# Nanobody variants against a Cyanophyceae response regulator receiver protein

The target was a response regulator receiver protein from Cyanophyceae.

Target sequence: MSLTLVGTVLIVEDSPSELELMSHYLKESGYNVIKTSGAKEALEQAILQNPDAIVTDVVMPGMSGFELCRSLKKNPATQKLPIVICSSKNLEIDRLWAMKQGADVYITKPYTREQLLRAIKSVVI

Starting nanobody (VHH), numbered sequentially: EVQLVESGGGLVQPGGSLTLSCAASGSDFSAYQMAWYRQAPGKKRELVAAIQSGGDTLYMDSVKGRFTISRDNAKNSVYLQMNSLRAEDTAVYYCAARNDEISNYFYWGQGTLVTVSS

Predicted starting complex, target first:
């Protein structure tokens, strides 16, 4: 187990190509990455793995990223978990509701490697 | 499908108050997220305030503390209480609705004009 460099990030993305891209960026920067493709799996892994942050999309089959945020904040086991939203939704009202639901950072797609890493570094220390 | 009709706009002096109303018709008003937007001449339509089906609210910083959004599900209505009005609040105010928090499609009313002028 490598605990020495940066941290563990749980990512939630139902698009396989986007999931692999995000995982690649984070791994290049020394993060341990837990990949999930949906919100139910993400809830389970957040409890089991106790990551340092979670990155989630909003529009996903079944449970949305907003519902995921609400669920994480209601559970004492995960309520302190920093939440980054990464989504193609870019309306001002969506950003505001995300923050109201407990998201710490909101980044829009398309994003750069730098934007992603800046967002993660702002919540993991 | 929902139809929205705004009312309550008018001319008011700076520092005055107005209450805007939005009557909704169609199915399942209690499930919709409701919002007020406004558009001043030459400006983009901007969010003012929103209210979830469960009653949770948000406000833009420019109106926080002065405006209050509320809903009455029994009357299929949403309201905007506007206090301490300023010239900058002059705009056409639109009621908006969407089915859920992730929909990109809003239903819009026709708008009601608020003019703040001495």
């Amino acid at each position: 187990m490598s605990l020495t460099l940066v941290g563990t990030v749980l990512i939630v993305e139902d698009s396989p190509s986007e999931l692999e891209l995000m995982s690649h960026y984070l791994k290049e920067s020394g993060y341990n990455v837990i990949k999930t493709s949906g919100a139910k799996e993400a809830l389970e892994q957040a409890i089991l793995q106790n990551p340092d942050a979670i990155v989630t999309d909003v529009v996903m089959p079944g449970m949305s990223g907003f519902e995921l945020c609400r669920s994480l904040k209601k559970n004492p086991a995960t309520q302190k978990l920093p939440i980054v939203i990464c989504s193609s939704k870019n309306l001002e009202i969506d950003r505001l509701w995300a923050m109201k639901q407990g998201a710490d950072v909101y980044i829009t797609k398309p994003y750069t490697r730098e934007q992603l890493l800046r967002a993660i570094k702002s919540v993991v220390i | 499908e929902v139809q929205l009709v705004e009312s309550g706009g008018g001319l008011v002096q700076p520092g005055g108050s107005l209450t805007l109303s939005c009557a909704a018709s169609g199915s399942d008003f209690s499930a919709y997220q409701m919002a007020w937007y406004r558009q001043a001449p030459g400006k983009k339509r901007e969010l003012v305030a929103a209210i979830q089906s469960g009653g949770d609210t948000l406000y833009m910083d420019s109106v926080k503390g002065r405006f209050t959004i509320s809903r009455d599900n029994a009357k299929n209505s949403v309201y905007l209480q506007m206090n301490s009005l300023r010239a900058e609040d002059t705009a056409v105010y639109y009621c908006a609705a969407r089915n859920d928090e992730i929909s990109n499609y809003f239903y819009w009313g026709q708008g009601t004009l608020v003019t703040v002028s001495s």

All structures and binding changes described here were predicted by computation, and none was observed experimentally.

## 1. Q52L and T57Q

Two CDR2 residues were mutated together: Q52, which lay against target W97, and T57, which made a backbone hydrogen bond to target K100. The variant was computed to be neutral, and the starting design remained the parent. L52 and Q57 preserved both contacts, probably because leucine can also cover an indole ring and a backbone bond depends little on the side chain.

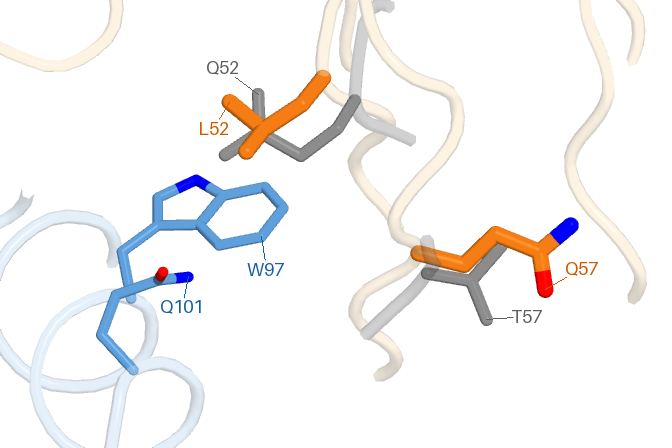
Q52L and T57Q beside target W97 and Q101, with old side chains in gray, new ones in orange and target residues in blue. Here and below, any dashes link polar atoms that lie close in one sampled model; the text counts only contacts that most of the models share.

## 2. D56I

Isoleucine replaced D56 of CDR2, which only grazed target W97 and K100. Predicted binding was essentially unchanged, and the parent was kept. I56 packed against both residues, but binder T57 lost its backbone hydrogen bond to target K100, so the gain and loss may have cancelled.

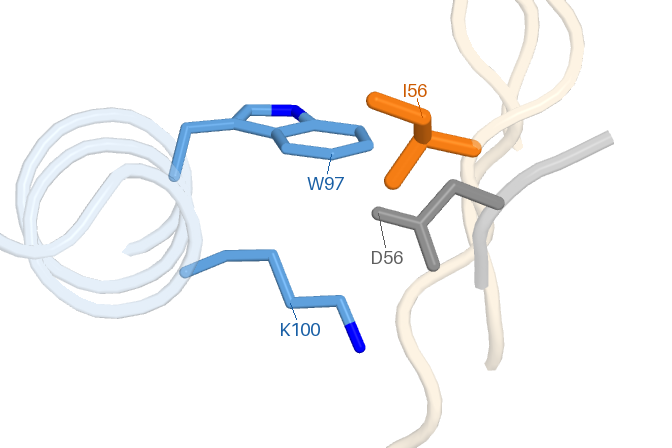
D56I with target W97 and K100.

## 3. D56S and N104T

Serine replaced the loosely engaged binder D56, and threonine replaced N104 of CDR3, a hydrogen-bond partner of target K89. The pair was computed to be unfavorable and was dropped. S56 rested on target W97, while T104 only brushed target K89 and L91. Binder D100 gained a backbone hydrogen bond to K89, but binder E101 left target F66. The lost N104 bond was a plausible cause, although neither mutation was tested alone.

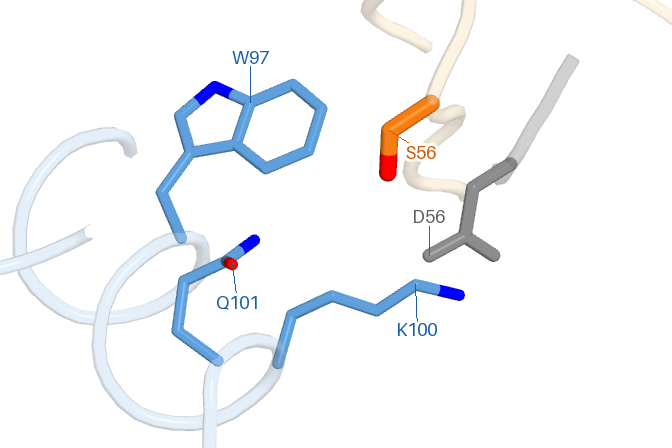
D56S with target W97, K100 and Q101.

## 4. R98E

This mutation reversed the charge of R98 in CDR3, which formed a salt bridge with target D94 but sat near the positive target K89. The computed effect was neutral, leaving the parent in place. E98 bridged to K89 and sat near D94, apparently trading one mix of attraction and repulsion for another. Binder Q33 and N104 gained hydrogen bonds, while binder E101 lost its packing against target F66.

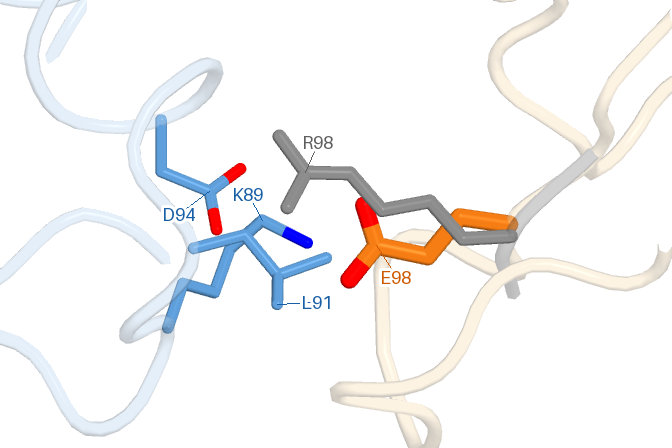
R98E with target K89, L91 and D94, the old binder superposed on the new pose.

## 5. D56G and L58Y

In CDR2, glycine replaced the peripheral D56, and tyrosine replaced L58, which packed against target L96 and W97. The combination was computed to be strongly unfavorable and was discarded. No reliable binding arrangement emerged. Crowding by the tyrosine ring or added flexibility from glycine could have been responsible.

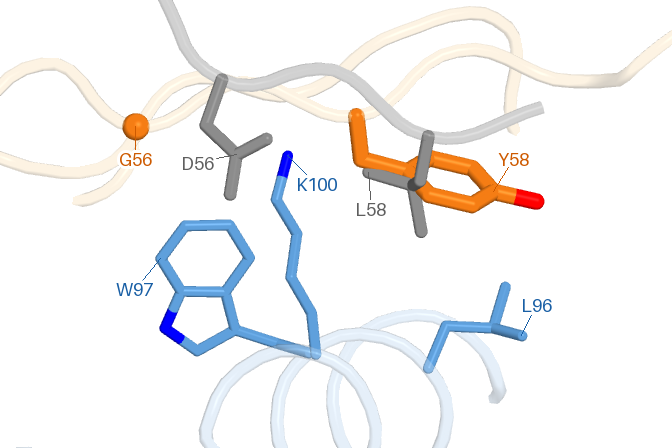
D56G and L58Y with target L96, W97 and K100.

## 6. L58W

Binder L58 alone was changed to tryptophan at its contact with target L96 and W97. The parent was retained, as the mutation was computed to be strongly unfavorable. The nanobody could not be placed with confidence, but the result suggested that a large, rigid ring fitted poorly where leucine had sat.

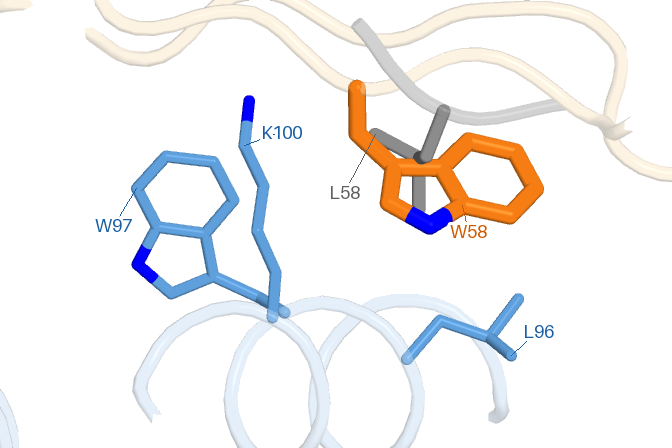
L58W with target L96, W97 and K100.

## 7. L58Q and E101R

Glutamine replaced binder L58 beside target L96 and W97. Arginine replaced E101 of CDR3, which touched target F66 and formed a salt bridge with target R70. Together they were computed to be strongly unfavorable and were not kept. The pose was uncertain. Lost hydrophobic packing and a positive charge near R70 were both possible causes and could not be separated.

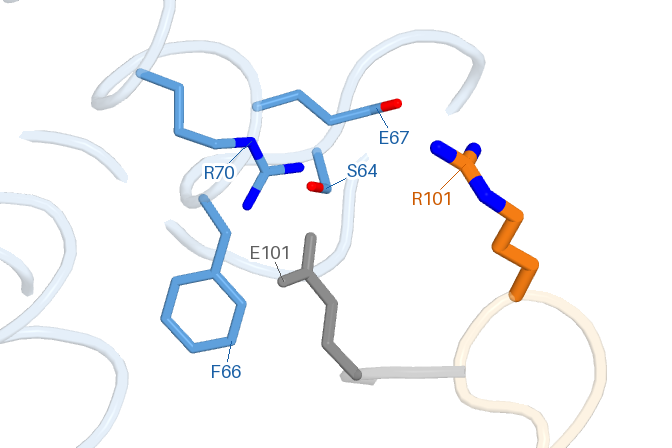
E101R with target S64, F66, E67 and R70, the variant superposed on the earlier design's pose.

## 8. Q52L

Binder Q52, which contacted target W97, became leucine with no accompanying mutation. Computed binding stayed about level, and the parent did not change. L52 still lay against W97, implying that the glutamine amide was dispensable there.

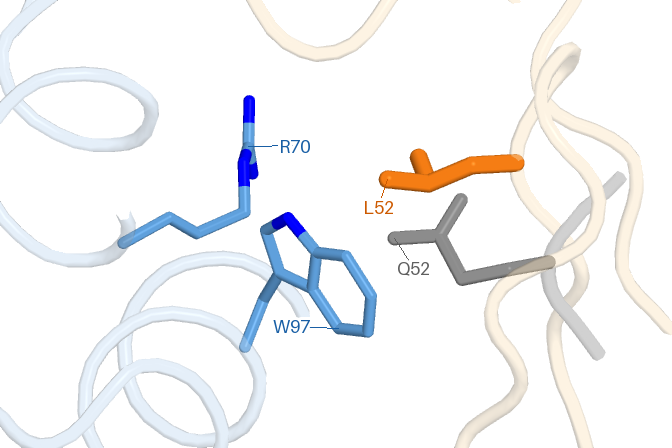
Q52L with target R70 and W97.

## 9. Q52V and L58Q

Both mutated CDR2 residues had packed against target W97, and L58 also against target L96. The variant was computed to be neutral and was not adopted. The nanobody shifted, with V52 on target I93 and W97, and Q58 against target E92 and I93, hydrogen bonding to the I93 backbone. Among other rearrangements, binder Q33 gained a hydrogen bond to target D94, and binder T57 lost its bond to target K100. The new pose may have compensated for the missing leucine.

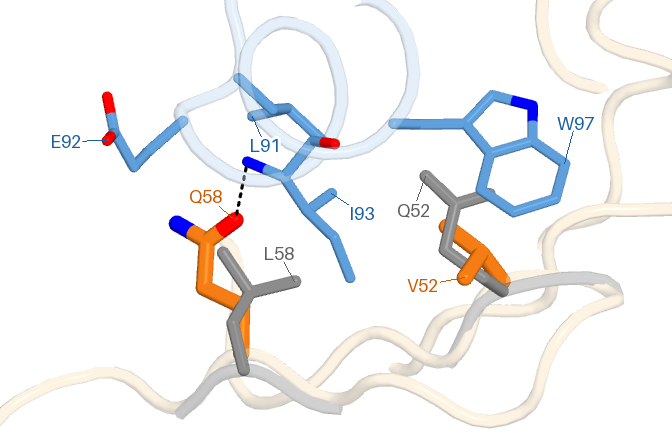
Q52V and L58Q with target L91, E92, I93 and W97, the old binder superposed on the new pose.

## 10. Q33Y and R98M

Tyrosine replaced Q33 of CDR1, which lay against target W97, and methionine replaced binder R98, the salt-bridge partner of target D94. This variant was computed to be unfavorable and was set aside. It gave no dependable pose, so crowding near W97 and loss of the salt bridge remained conjectures.

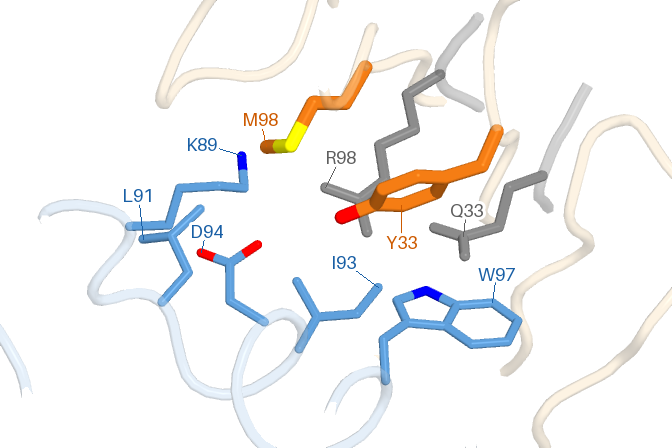
Q33Y and R98M with target K89, L91, I93, D94 and W97.

## 11. L58F and E101V

Phenylalanine was placed at binder L58, next to target L96 and W97, and valine at binder E101, which had contacted target F66 and R70. The result was computed to be strongly unfavorable, and the parent stood. The modelled complex was too uncertain to interpret. All three variants with an aromatic residue at binder position 58 had fared badly, consistent with a steric limit, although removing the E101 charge may also have mattered.

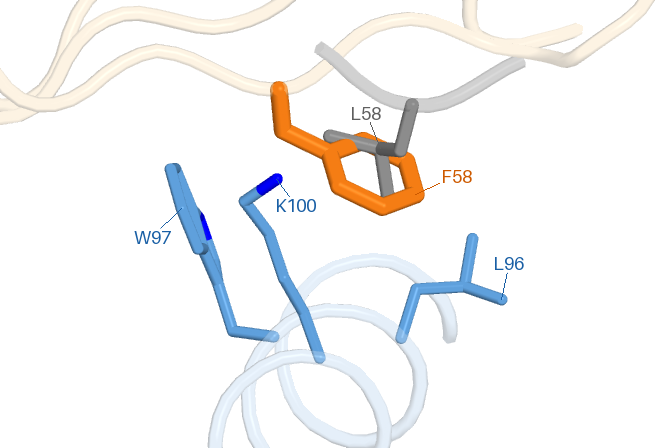
L58F with target L96, W97 and K100.

## 12. Q33E and G54D

Acidic residues replaced binder Q33, which rested on target W97, and G54 of CDR2, which had no stable target contact. The pair was computed to be favorable and became the parent. E33 kept the packing and added a hydrogen bond to W97, whose indole NH is a natural donor for a carboxylate. Binder N104 gained a hydrogen bond to the backbone of target S88. D54 made no persistent contact, so the structure pointed toward E33, but a longer-range electrostatic contribution from D54 could not be excluded.

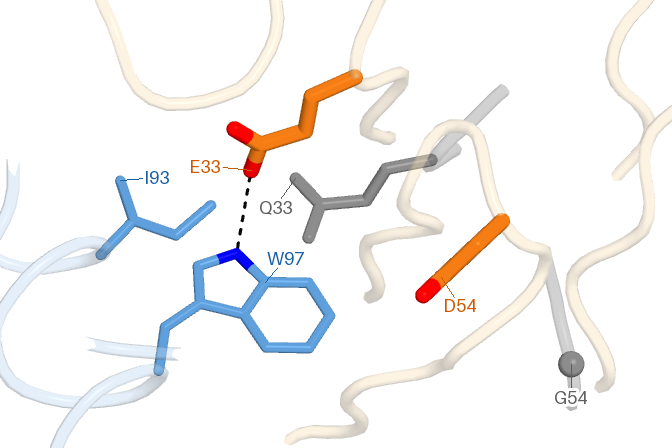
Q33E and G54D with target I93 and W97.

## 13. Q52M

Methionine replaced binder Q52 at its contact with target W97. No appreciable change in binding was predicted, and the parent kept glutamine. M52 packed against the same ring, further suggesting that this position accepted a range of side chains.

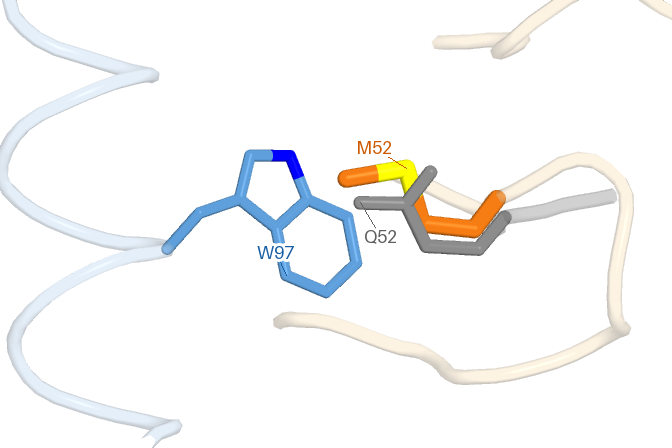
Q52M with target W97.

## 14. D100F

Phenylalanine replaced D100 of CDR3, which had no consistent contact with the target. Computed to be favorable, the mutation was carried forward. F100 packed against target V58, F66 and K89 and made a backbone hydrogen bond to K89, while binder N104 also gained a bond to that lysine. The ring probably helped by covering a hydrophobic patch that aspartate could not use.

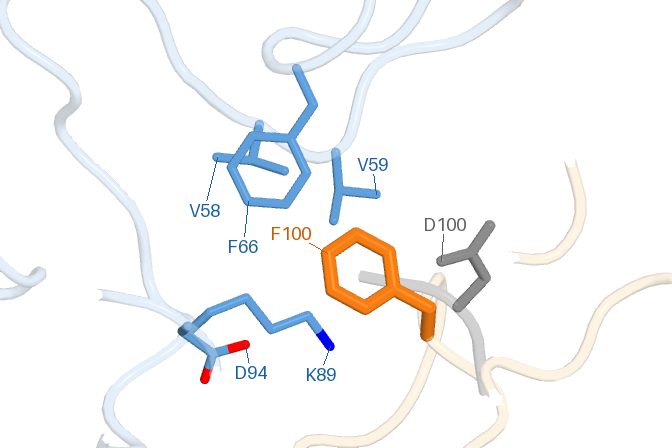
D100F with target V58, V59, F66, K89 and D94, the old binder superposed on the new pose.

## 15. D56A

Alanine replaced binder D56, which in the current parent formed salt bridges with target R70 and K100, hydrogen bonded to target Q101 and touched target W97. The mutation was computed to be unfavorable, and D56 was retained. A56 kept only the W97 contact. The penalty likely reflected the lost carboxylate interactions, which this residue had not made in the starting design.

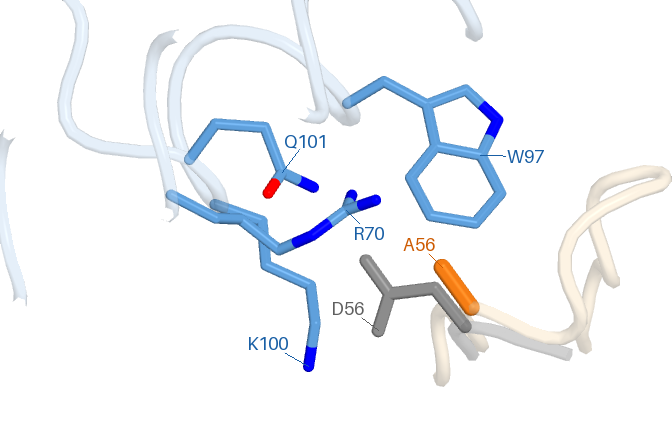
D56A with target R70, W97, K100 and Q101.

## 16. A50L and E101V

Leucine replaced A50 of CDR2, which sat against target W97, and valine replaced binder E101, by then only in marginal contact with target V59. The variant was computed to be strongly unfavorable and was rejected. L50 reached target I93 and W97, while V101 merely skimmed target V59 and K89. Binder E33 lost its hydrogen bond to W97, and binder D56 lost its links to target R70 and Q101. The larger leucine may have disturbed this polar network, though a cost from valine was also possible.

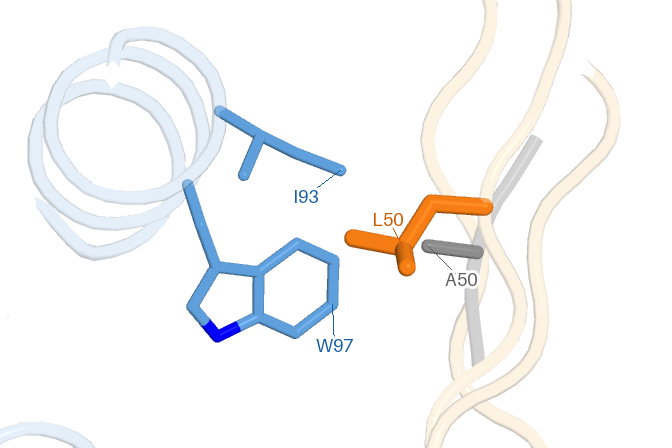
A50L with target I93 and W97.

## 17. Q52M and E101R

Methionine replaced binder Q52 on target W97, and arginine replaced binder E101, which scarcely reached target V59. The combination was computed to be favorable and replaced the parent. M52 contacted target F66 as well as W97. R101 lay along V59 and hydrogen bonded to the backbone of target M60 and G62, and binder N104 gained a bond to target N90.

Arginine's length and hydrogen-bond donors plausibly suited this target loop. The earlier neutrality of Q52M also pointed toward R101, but that test preceded D100F and did not settle the matter. Unlike in variant 7, E101R here was accompanied by binder L58 and had no salt bridge to break, which may explain the different outcome.

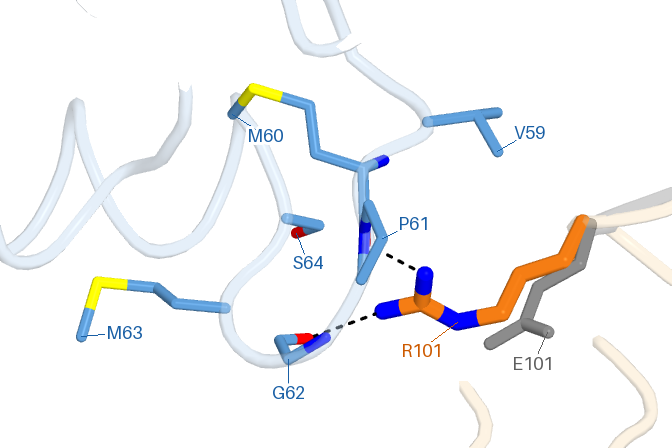
E101R with target V59, M60, P61, G62, M63 and S64.

## The best design and the target's predicted preferences

Variant 17 ranked highest. It carried Q33E, Q52M, G54D, D100F and E101R, and was computed to be far more favorable than the starting design, with a confidently predicted interface.

Final sequence: EVQLVESGGGLVQPGGSLTLSCAASGSDFSAYEMAWYRQAPGKKRELVAAIMSDGDTLYMDSVKGRFTISRDNAKNSVYLQMNSLRAEDTAVYYCAARNFRISNYFYWGQGTLVTVSS

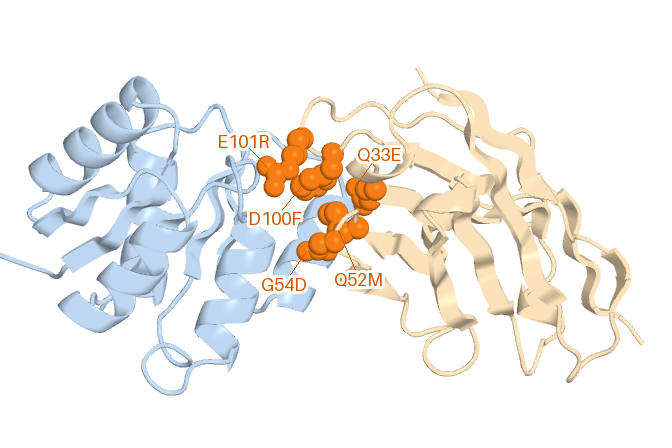
The final complex, with the target in pale blue, the binder in pale orange and side chains that differ from the start as orange spheres.

The predictions favored a binder that surrounded target W97 with a hydrogen-bond acceptor at position 33, a small residue at 50 and leucine at 58. Binder position 52 was more permissive, with methionine also reaching target F66. Acidic CDR2 residues complemented the nearby positive charges: D56 paired with target R70 and K100, and in the final design D54 also paired with R70, despite lying near target E67.

In CDR3, the predictions favored phenylalanine at 100 against target V58, F66 and K89. With that ring and M52 present, they also favored arginine at 101, directed at the target backbone at M60 and G62. Binder R98 paired with target D94, and binder N104 hydrogen bonded to target K89 and N90. The hydrophobic binder residues L47, M60 and F106 covered target L91, I93 and L96, although they were never varied.

The predictions argued against aromatic residues at binder position 58 and against removing the D56 carboxylate once it was engaged. Bulk at binder positions 33 or 50, methionine at 98, valine at 101 and threonine at 104 also appeared best avoided, with less certainty because each was tested only alongside another mutation.